# Nanobody design against YukD

The target is the type VII secretion system (Wss) protein YukD from Lewinellaceae.

Target sequence: MSDFLNIVVRVMPGGEQLDVELPRFSTGQEILEGLLSENVAPRQTQQGEPLFYELISKTGNVRIEDHKTLHDLGIHDGETILLVPDLVAGSRIDR

Starting nanobody, numbered sequentially along the chain: QVQLVESGGGLVQAGGSLRLSCGASGTDFSVLILGWYRQASGKQRELVASIFNERNIKYADSVKGRFTISRDNAKNTVYLQMNSLKPEDTAVYYCKATPLVRIGGEEYWGQGTQVTVSS

Folding the sequences together gives this model.
Amino acid sequence: MSDFLNIVVRVMPGGEQLDVELPRFSTGQEILEGLLSENVAPRQTQQGEPLFYELISKTGNVRIEDHKTLHDLGIHDGETILLVPDLVAGSRIDR
Amino acid sequence: QVQLVESGGGLVQAGGSLRLSCGASGTDFSVLILGWYRQASGKQRELVASIFNERNIKYADSVKGRFTISRDNAKNTVYLQMNSLKPEDTAVYYCKATPLVRIGGEEYWGQGTQVTVSS
């Protein structure tokens, strides 16, 4: 069984698709940091505010949680994962 | 562009120990999967050990219990501690780095370091 999956990452909201290889053992948090390190999406708004992202399995219509691996979630070779900016997550600062 | 430089190879008697080091430059070390491969004369290159983090370490069956891979992200270095060396461990050892998120199939290799284990 290959340690890497061929995944299509769709960068939202623009919809650009990227063919990437992701390890089955990697978690949502590790994948997010890896994607951002490849400069596939901005880390900040035009105003300089931090942007946060979440990953959503298109096939399962389920969020890839920070601590779950692709293997844990049963994500298959060839699946599409959405990279979605989440301004609500960035506003979770305590009031 | 990732650049990898191995060191620590040499000639050692069977039962001895060596520690290989591989320094990396050119990117954030923490987002790399790091590994050691070896190629004996006339054979295909094979995985010896790989590491992303403490929970994601792999060893070839032939080296389990004798070899230990570790990494120091602050020093941009991956290590292979090789104990109880056997003549069968004689090979050129290569450091490999693969981005965790791999676009375009990229992977990076060092030039290799020779390990020779005499009987």

All structures and binding changes here are computed, and none has been checked by experiment.

## Step 1

Problem: Could D28N, S30R and V31T, made together in the starting nanobody's CDR1, weaken the interaction with the target?

Solution: Unlikely; they are predicted to strengthen it. Binder Asp28 sits near the like-charged Glu33 of the target's helix, whereas neutral Asn28 hydrogen-bonds to Glu33 and Ser37. Thr31 rests against target Glu33 and Gly34, which valine only grazes, and Arg30 brushes Glu33 where serine has no lasting contact. Relieving repulsion plausibly helps, though no single change can take the credit. This design becomes the template, the running best on which further changes are made.

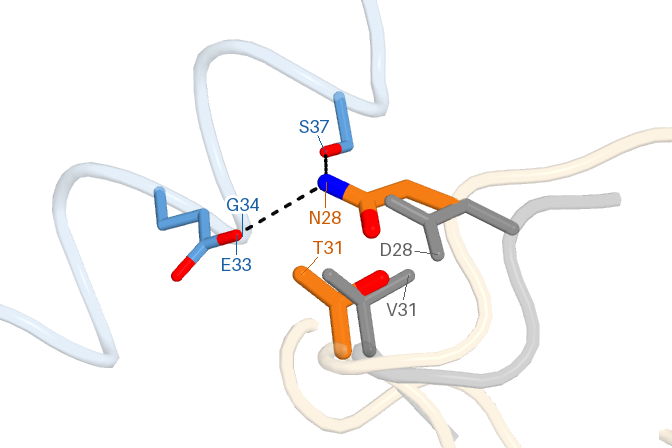
V31T and D28N beside target Glu33, Gly34 and Ser37, with old side chains gray, new ones orange and target residues blue. These views use one predicted model apiece and draw its polar contacts as dashes; some don't hold up in repeat predictions, and the text doesn't count them.

## Step 2

Problem: How would you describe the impact of R55M and K58T in CDR2, with P99K in CDR3, on binding?

Solution: Negative, most likely. Binder Lys99 gains a salt bridge to target Glu38, which proline hardly reaches, and binder Glu106 no longer sits close to that acid. Met55 trades arginine's faint contact with target Thr27 for packing on Thr69. However, Thr58 loses lysine's salt bridge to target Asp3, which may outweigh the gains. The template stays.

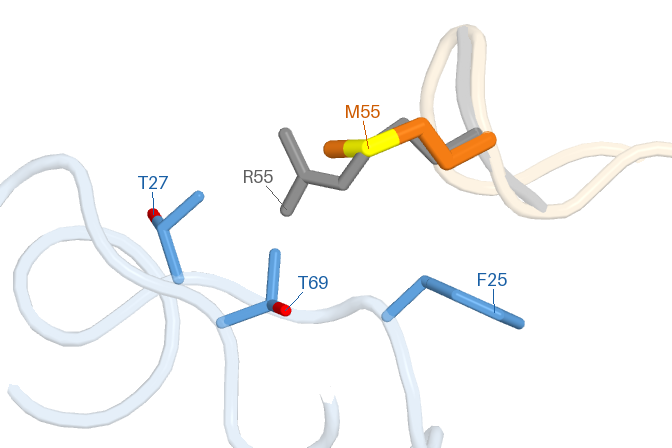
R55M near target Phe25, Thr27 and Thr69, with the old binder laid onto the new pose.

## Step 3

Problem: Is complex formation favoured or disfavoured by T31L in CDR1, with P99R and I103D in CDR3?

Solution: Disfavoured, by prediction. Binder Arg99 forms a salt bridge with target Glu38, but Asp103 puts a negative charge beside that same acid and gives up isoleucine's packing on it and on Val20. Leu31 lies against target Glu30 and Glu33 and leaves Gly34. The aspartate is a plausible culprit, although it is not tested alone. All three are dropped.

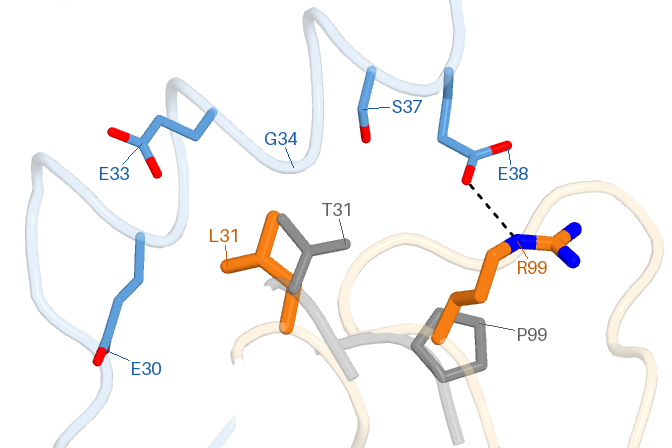
T31L and P99R with target Glu30, Glu33, Gly34, Ser37 and Glu38.

## Step 4

Problem: True or false: F52Q in CDR2 strengthens binding to the target.

Solution: False; predicted binding gets weaker. Binder Phe52 packs against target Phe25 and Glu30, while glutamine offers a hydrogen bond to Ser26 instead. Binder Asn56 and Leu100 also lose touch with Phe25, suggesting that the ring supports a cluster of contacts that one polar bond cannot replace. Phe52 stays.

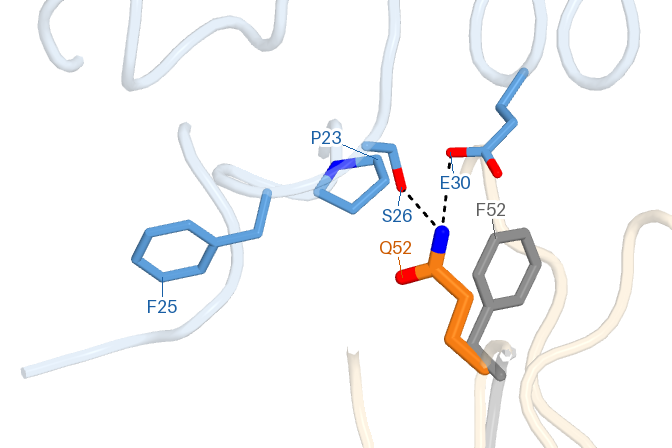
F52Q among target Pro23, Phe25, Ser26 and Glu30.

## Step 5

Problem: Could V101L in CDR3 weaken the interaction with the target?

Solution: Yes, it likely weakens it. Both side chains nestle between target strand and helix, touching Val20, Leu22, Gly34 and Leu35. Elsewhere, binder Phe52 and Leu100 leave target Phe25 and the bridge from binder Lys58 to Asp3 breaks, despite new contacts from binder Asn53 and Arg55. The larger leucine may nudge the nanobody out of position, and it is not kept.

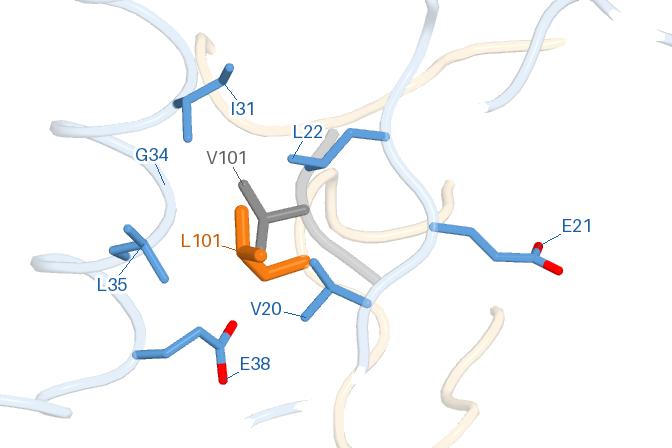
V101L amid target Val20, Leu22, Gly34, Leu35 and their neighbours.

## Step 6

Problem: How would you describe the impact of N53Y in CDR2 on binding?

Solution: Most likely negative. Binder Asn53 hydrogen-bonds to target Glu30; tyrosine lies against that residue and bonds to Glu33 instead. Binder Leu100 gains target Ile31 but loses Phe25 and Ser26, and binder Asn56 also leaves Phe25. The bulky ring seems to disturb its neighbours, so the template keeps asparagine.

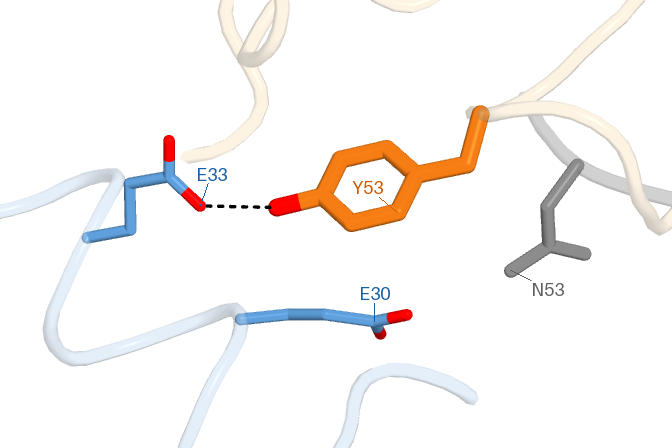
N53Y beside target Glu30 and Glu33.

## Step 7

Problem: Is complex formation favoured or disfavoured by R30F in CDR1?

Solution: It is predicted to be disfavoured. Binder Arg30 only skims target Glu33, whereas phenylalanine packs against it, so contacts alone do not explain the decline. A positive charge may suit this acidic helix even without a salt bridge. Arg30 remains.

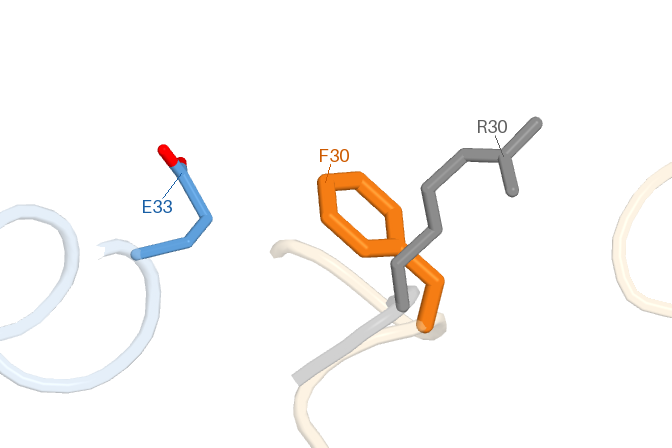
R30F next to target Glu33.

## Step 8

Problem: True or false: R30I in CDR1, with T98E and E106D in CDR3, strengthens binding.

Solution: False; predicted binding gets much weaker, and no reliable placement emerges. In the template, binder Arg30 grazes target Glu33, Thr98 has no stable contact, and Glu106 lies near target Glu38. The changes remove a positive charge, add an acid and retain another, which probably suits an acidic surface poorly. None is kept.

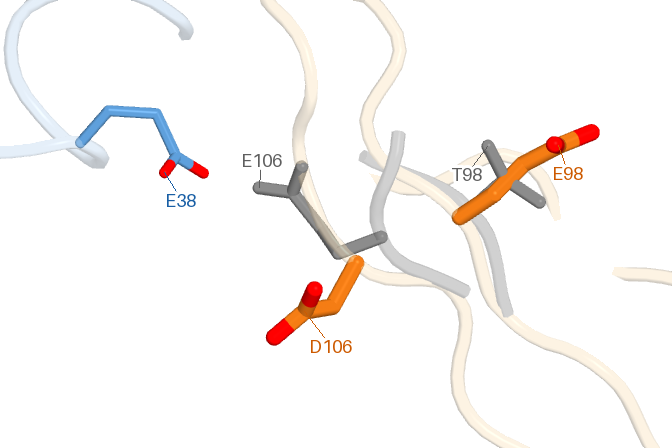
E106D and T98E with target Glu38, the variant laid onto the earlier design's pose.

## Step 9

Problem: Could N53S and K58Q in CDR2, with I103L in CDR3, weaken the interaction?

Solution: Yes, likely by a wide margin, and the modelled arrangement becomes uncertain. The replaced residues supply a hydrogen bond to target Glu30 (Asn53), a salt bridge to Asp3 (Lys58) and packing on Val20 and Glu38 (Ile103). Glutamine cannot form that bridge, but the blame cannot be apportioned. The template stands.

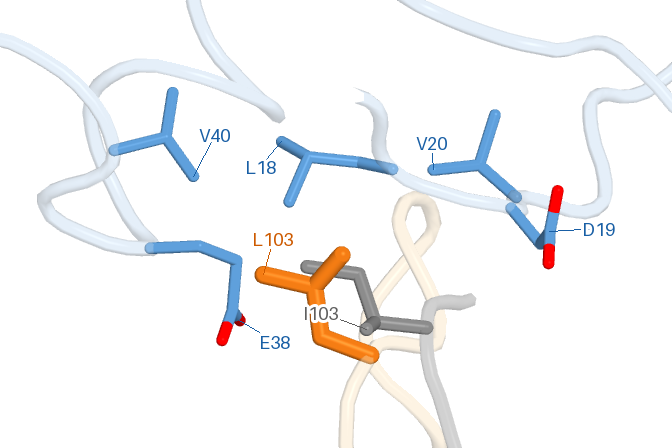
I103L near target Leu18, Asp19, Val20, Glu38 and Val40.

## Step 10

Problem: How would you describe the impact of F52E and N56V in CDR2, with V101H in CDR3?

Solution: Strongly negative, most likely, with no trustworthy model of the complex. Binder Phe52 and Asn56 normally cover target Phe25, and Val101 fills the greasy hollow by target Val20, Leu22 and Leu35. An acid near target Glu30 and a large polar ring in that hollow could each be costly. The set is discarded.

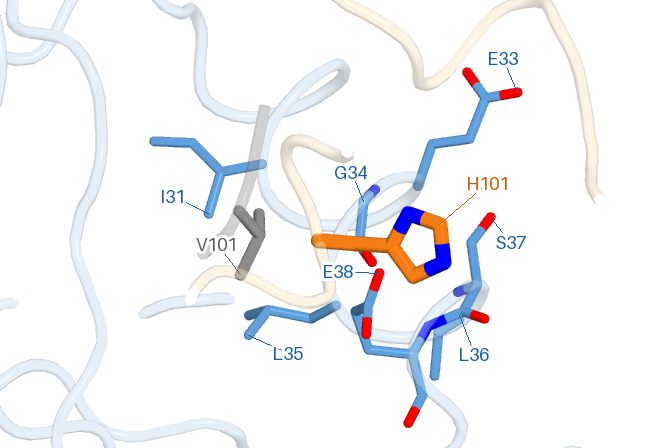
V101H by target Ile31, Gly34, Leu35 and Glu38, the variant laid onto the earlier design's pose.

## Step 11

Problem: Is complex formation favoured or disfavoured by N28H in CDR1?

Solution: Disfavoured, the prediction says. Binder Asn28 hydrogen-bonds to target Glu33 and Ser37, while histidine merely leans on Ser37. Binder contacts with target Phe25 and Phe4 also thin out. The small amide appears better shaped for bonding to this helix, and it stays.

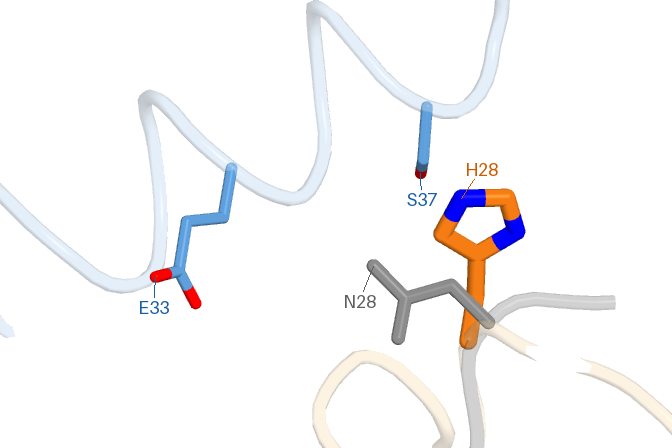
N28H beside target Glu33 and Ser37.

## Step 12

Problem: True or false: R102I in CDR3 strengthens binding.

Solution: False; binding is expected to weaken. Binder Arg102 holds target Glu21 through both a salt bridge and a backbone-to-backbone hydrogen bond, and it also rests on Phe4. Isoleucine keeps none of these. Even the backbone bond goes, suggesting that the charged side chain holds this loop against the target's strand. Arginine is retained.

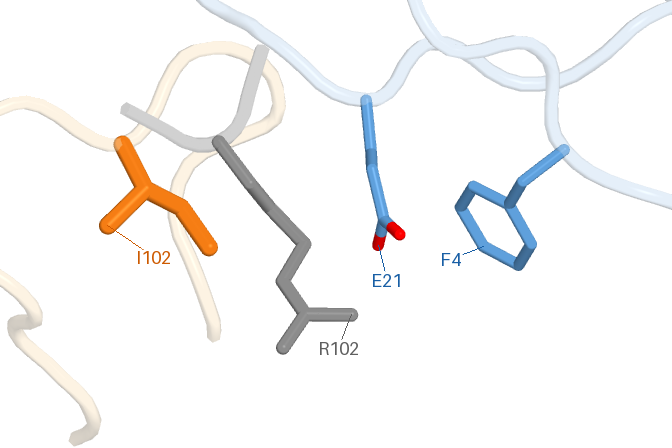
R102I with target Phe4 and Glu21.

## Step 13

Problem: Could I33P in CDR1 weaken the interaction?

Solution: Yes, it likely weakens it greatly. Proline touches target Phe4 just as isoleucine does, but the whole nanobody shifts. Binder Phe52 slides from target Phe25 to Pro23 and Ser26, and binder Lys58 loses Asp3. Proline's rigid ring and missing backbone NH may distort the base of the loop. Ile33 stays.

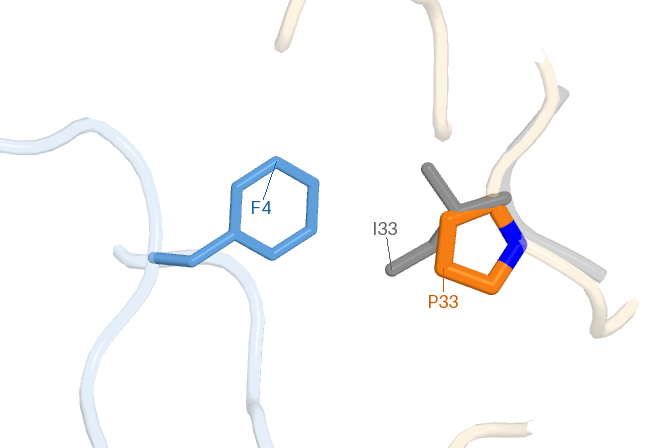
I33P at target Phe4, with the old binder laid onto the new pose.

## Step 14

Problem: How would you describe the impact of N53S in CDR2, with L100N and I103F in CDR3?

Solution: Negligible, most likely. Binder Ser53 loses asparagine's hydrogen bond to target Glu30. Asn100 keeps target Pro23 and bonds to the backbone of Glu30, but gives up leucine's packing on Phe25 and Ser26. Phe103 covers target Val20 and Glu38 as isoleucine does, and binder Glu106 is no longer close to Glu38. Gains and losses may cancel, and N53S, also present in step 9, is evidently tolerable in this company. The template is unchanged.

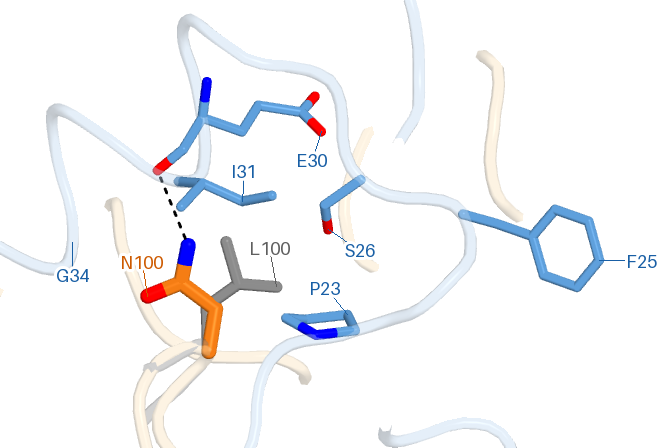
L100N among target Pro23, Phe25, Ser26, Glu30, Ile31 and Gly34.

## Step 15

Problem: Is complex formation favoured or disfavoured by N56R in CDR2?

Solution: It is computed to be disfavoured. Arginine preserves asparagine's packing on target Phe25 and adds a hydrogen bond to its backbone. Yet binder Phe52 and Leu100 both lose contact with Phe25, so the new bond may come at the expense of better nonpolar packing. Asn56 remains.

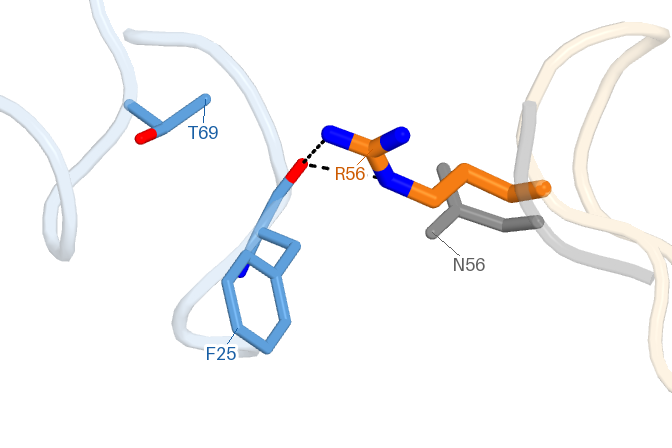
N56R near target Phe25 and Thr69.

## Step 16

Problem: True or false: T31K in CDR1 strengthens binding.

Solution: False; predicted binding falls sharply, and the nanobody cannot be placed with confidence. Binder Thr31 lies against target Glu33 and Gly34. Lysine would complement the acid in charge, but this spot may have room only for a short side chain, a reading consistent with the leucine in step 3. Threonine stays.

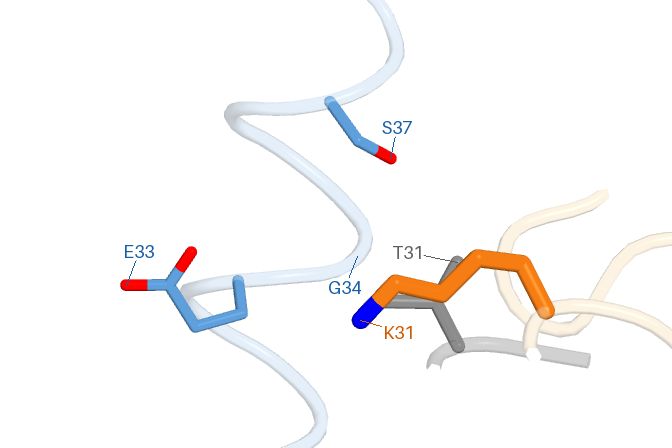
T31K by target Glu33, Gly34 and Ser37.

## Step 17

Problem: Could E106A in CDR3 weaken the interaction?

Solution: Unlikely; it is predicted to strengthen it considerably. Binder Glu106 sits near the like-charged target Glu38, while alanine makes no lasting contact. The gain therefore probably comes from removing repulsion. That close approach also disappears in steps 2 and 14, but there the acid remains and other contacts are sacrificed. This design becomes the template.

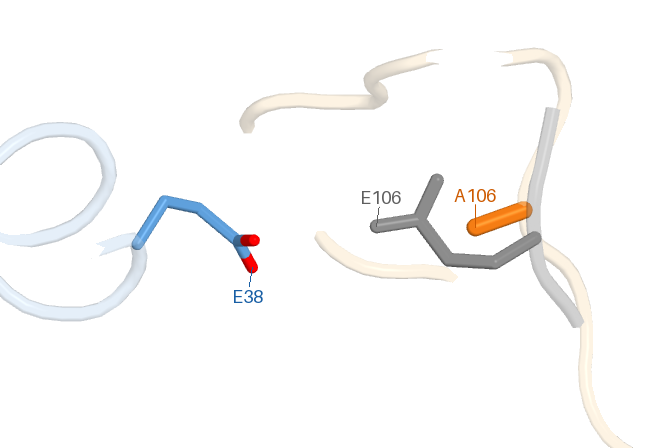
E106A near target Glu38.

## Step 18

Problem: How would you describe the impact of F52L in CDR2?

Solution: Negative, most likely. Leucine settles on target Pro23 and Ser26 in place of phenylalanine's partners, Phe25 and Glu30. Binder Ile33 also loses Phe25, and binder Asn28 loses its hydrogen bonds to the helix. Being hydrophobic seems insufficient here without the ring's size and shape. Phe52 stays.

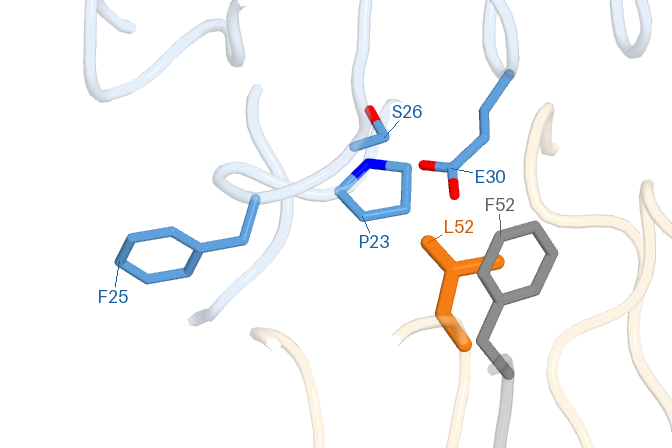
F52L among target Pro23, Phe25, Ser26 and Glu30.

## Step 19

Problem: Is complex formation favoured or disfavoured by N28D in CDR1, with F52M and N56V in CDR2?

Solution: Strongly disfavoured, by prediction. Binder Asp28 forfeits asparagine's hydrogen bonds to target Glu33 and Ser37. Met52 moves from target Phe25 and Glu30 to Phe4 and Pro23, and Val56 scarcely reaches Phe25, which binder Ile33 and Leu100 also leave. Two contact patches erode together, so no one change can be blamed. The template stands.

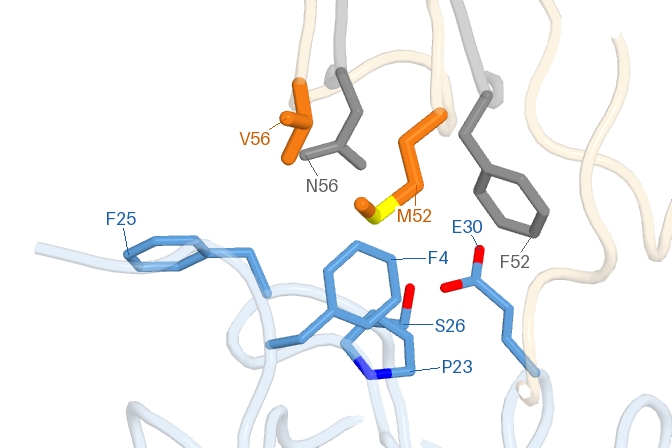
F52M and N56V with target Phe4, Pro23, Phe25, Ser26 and Glu30.

## What this target wants

The best design comes from step 17 and carries D28N, S30R, V31T and E106A. It is predicted to bind much better than the start, with a confidently modelled interface.

Final sequence: QVQLVESGGGLVQAGGSLRLSCGASGTNFRTLILGWYRQASGKQRELVASIFNERNIKYADSVKGRFTISRDNAKNTVYLQMNSLKPEDTAVYYCKATPLVRIGGAEYWGQGTQVTVSS

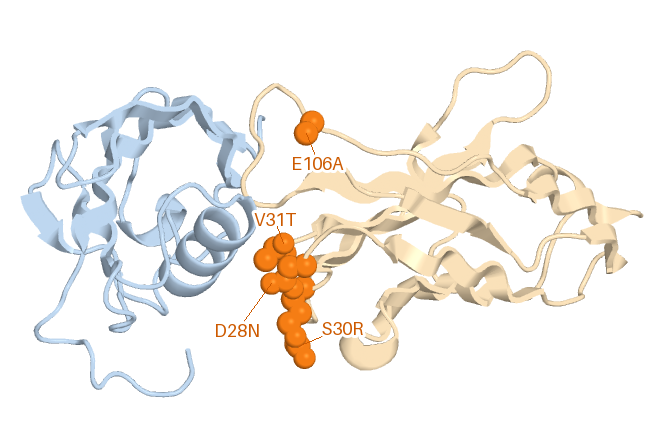
The final complex, with the target pale blue, the binder pale orange and side chains that differ from the start shown as orange spheres.

The predictions favour a nonpolar core. Aromatic binder Phe52 covers target Phe25 along with Ile33, Asn56 and Leu100, and Ile33 also meets target Phe4. Compact Val101 fits between the target's strand and helix, with hydrophobic Ile103 alongside on target Val20. Binder positions 100 and 103 show some latitude when changed together with 53.

Around this core, the predictions favour partners for the target's acids: Arg102 for Glu21, Lys58 for Asp3, Arg30 near Glu33, and the small polar Asn28, Thr31 and Asn53 along the helix. Binder position 106 does better with neutral alanine than with glutamate.

They disfavour binder acids near target Glu33 and Glu38, bulkier side chains at binder positions 31, 53 and 101, proline at 33, and new contacts gained at the cost of packing on target Phe25.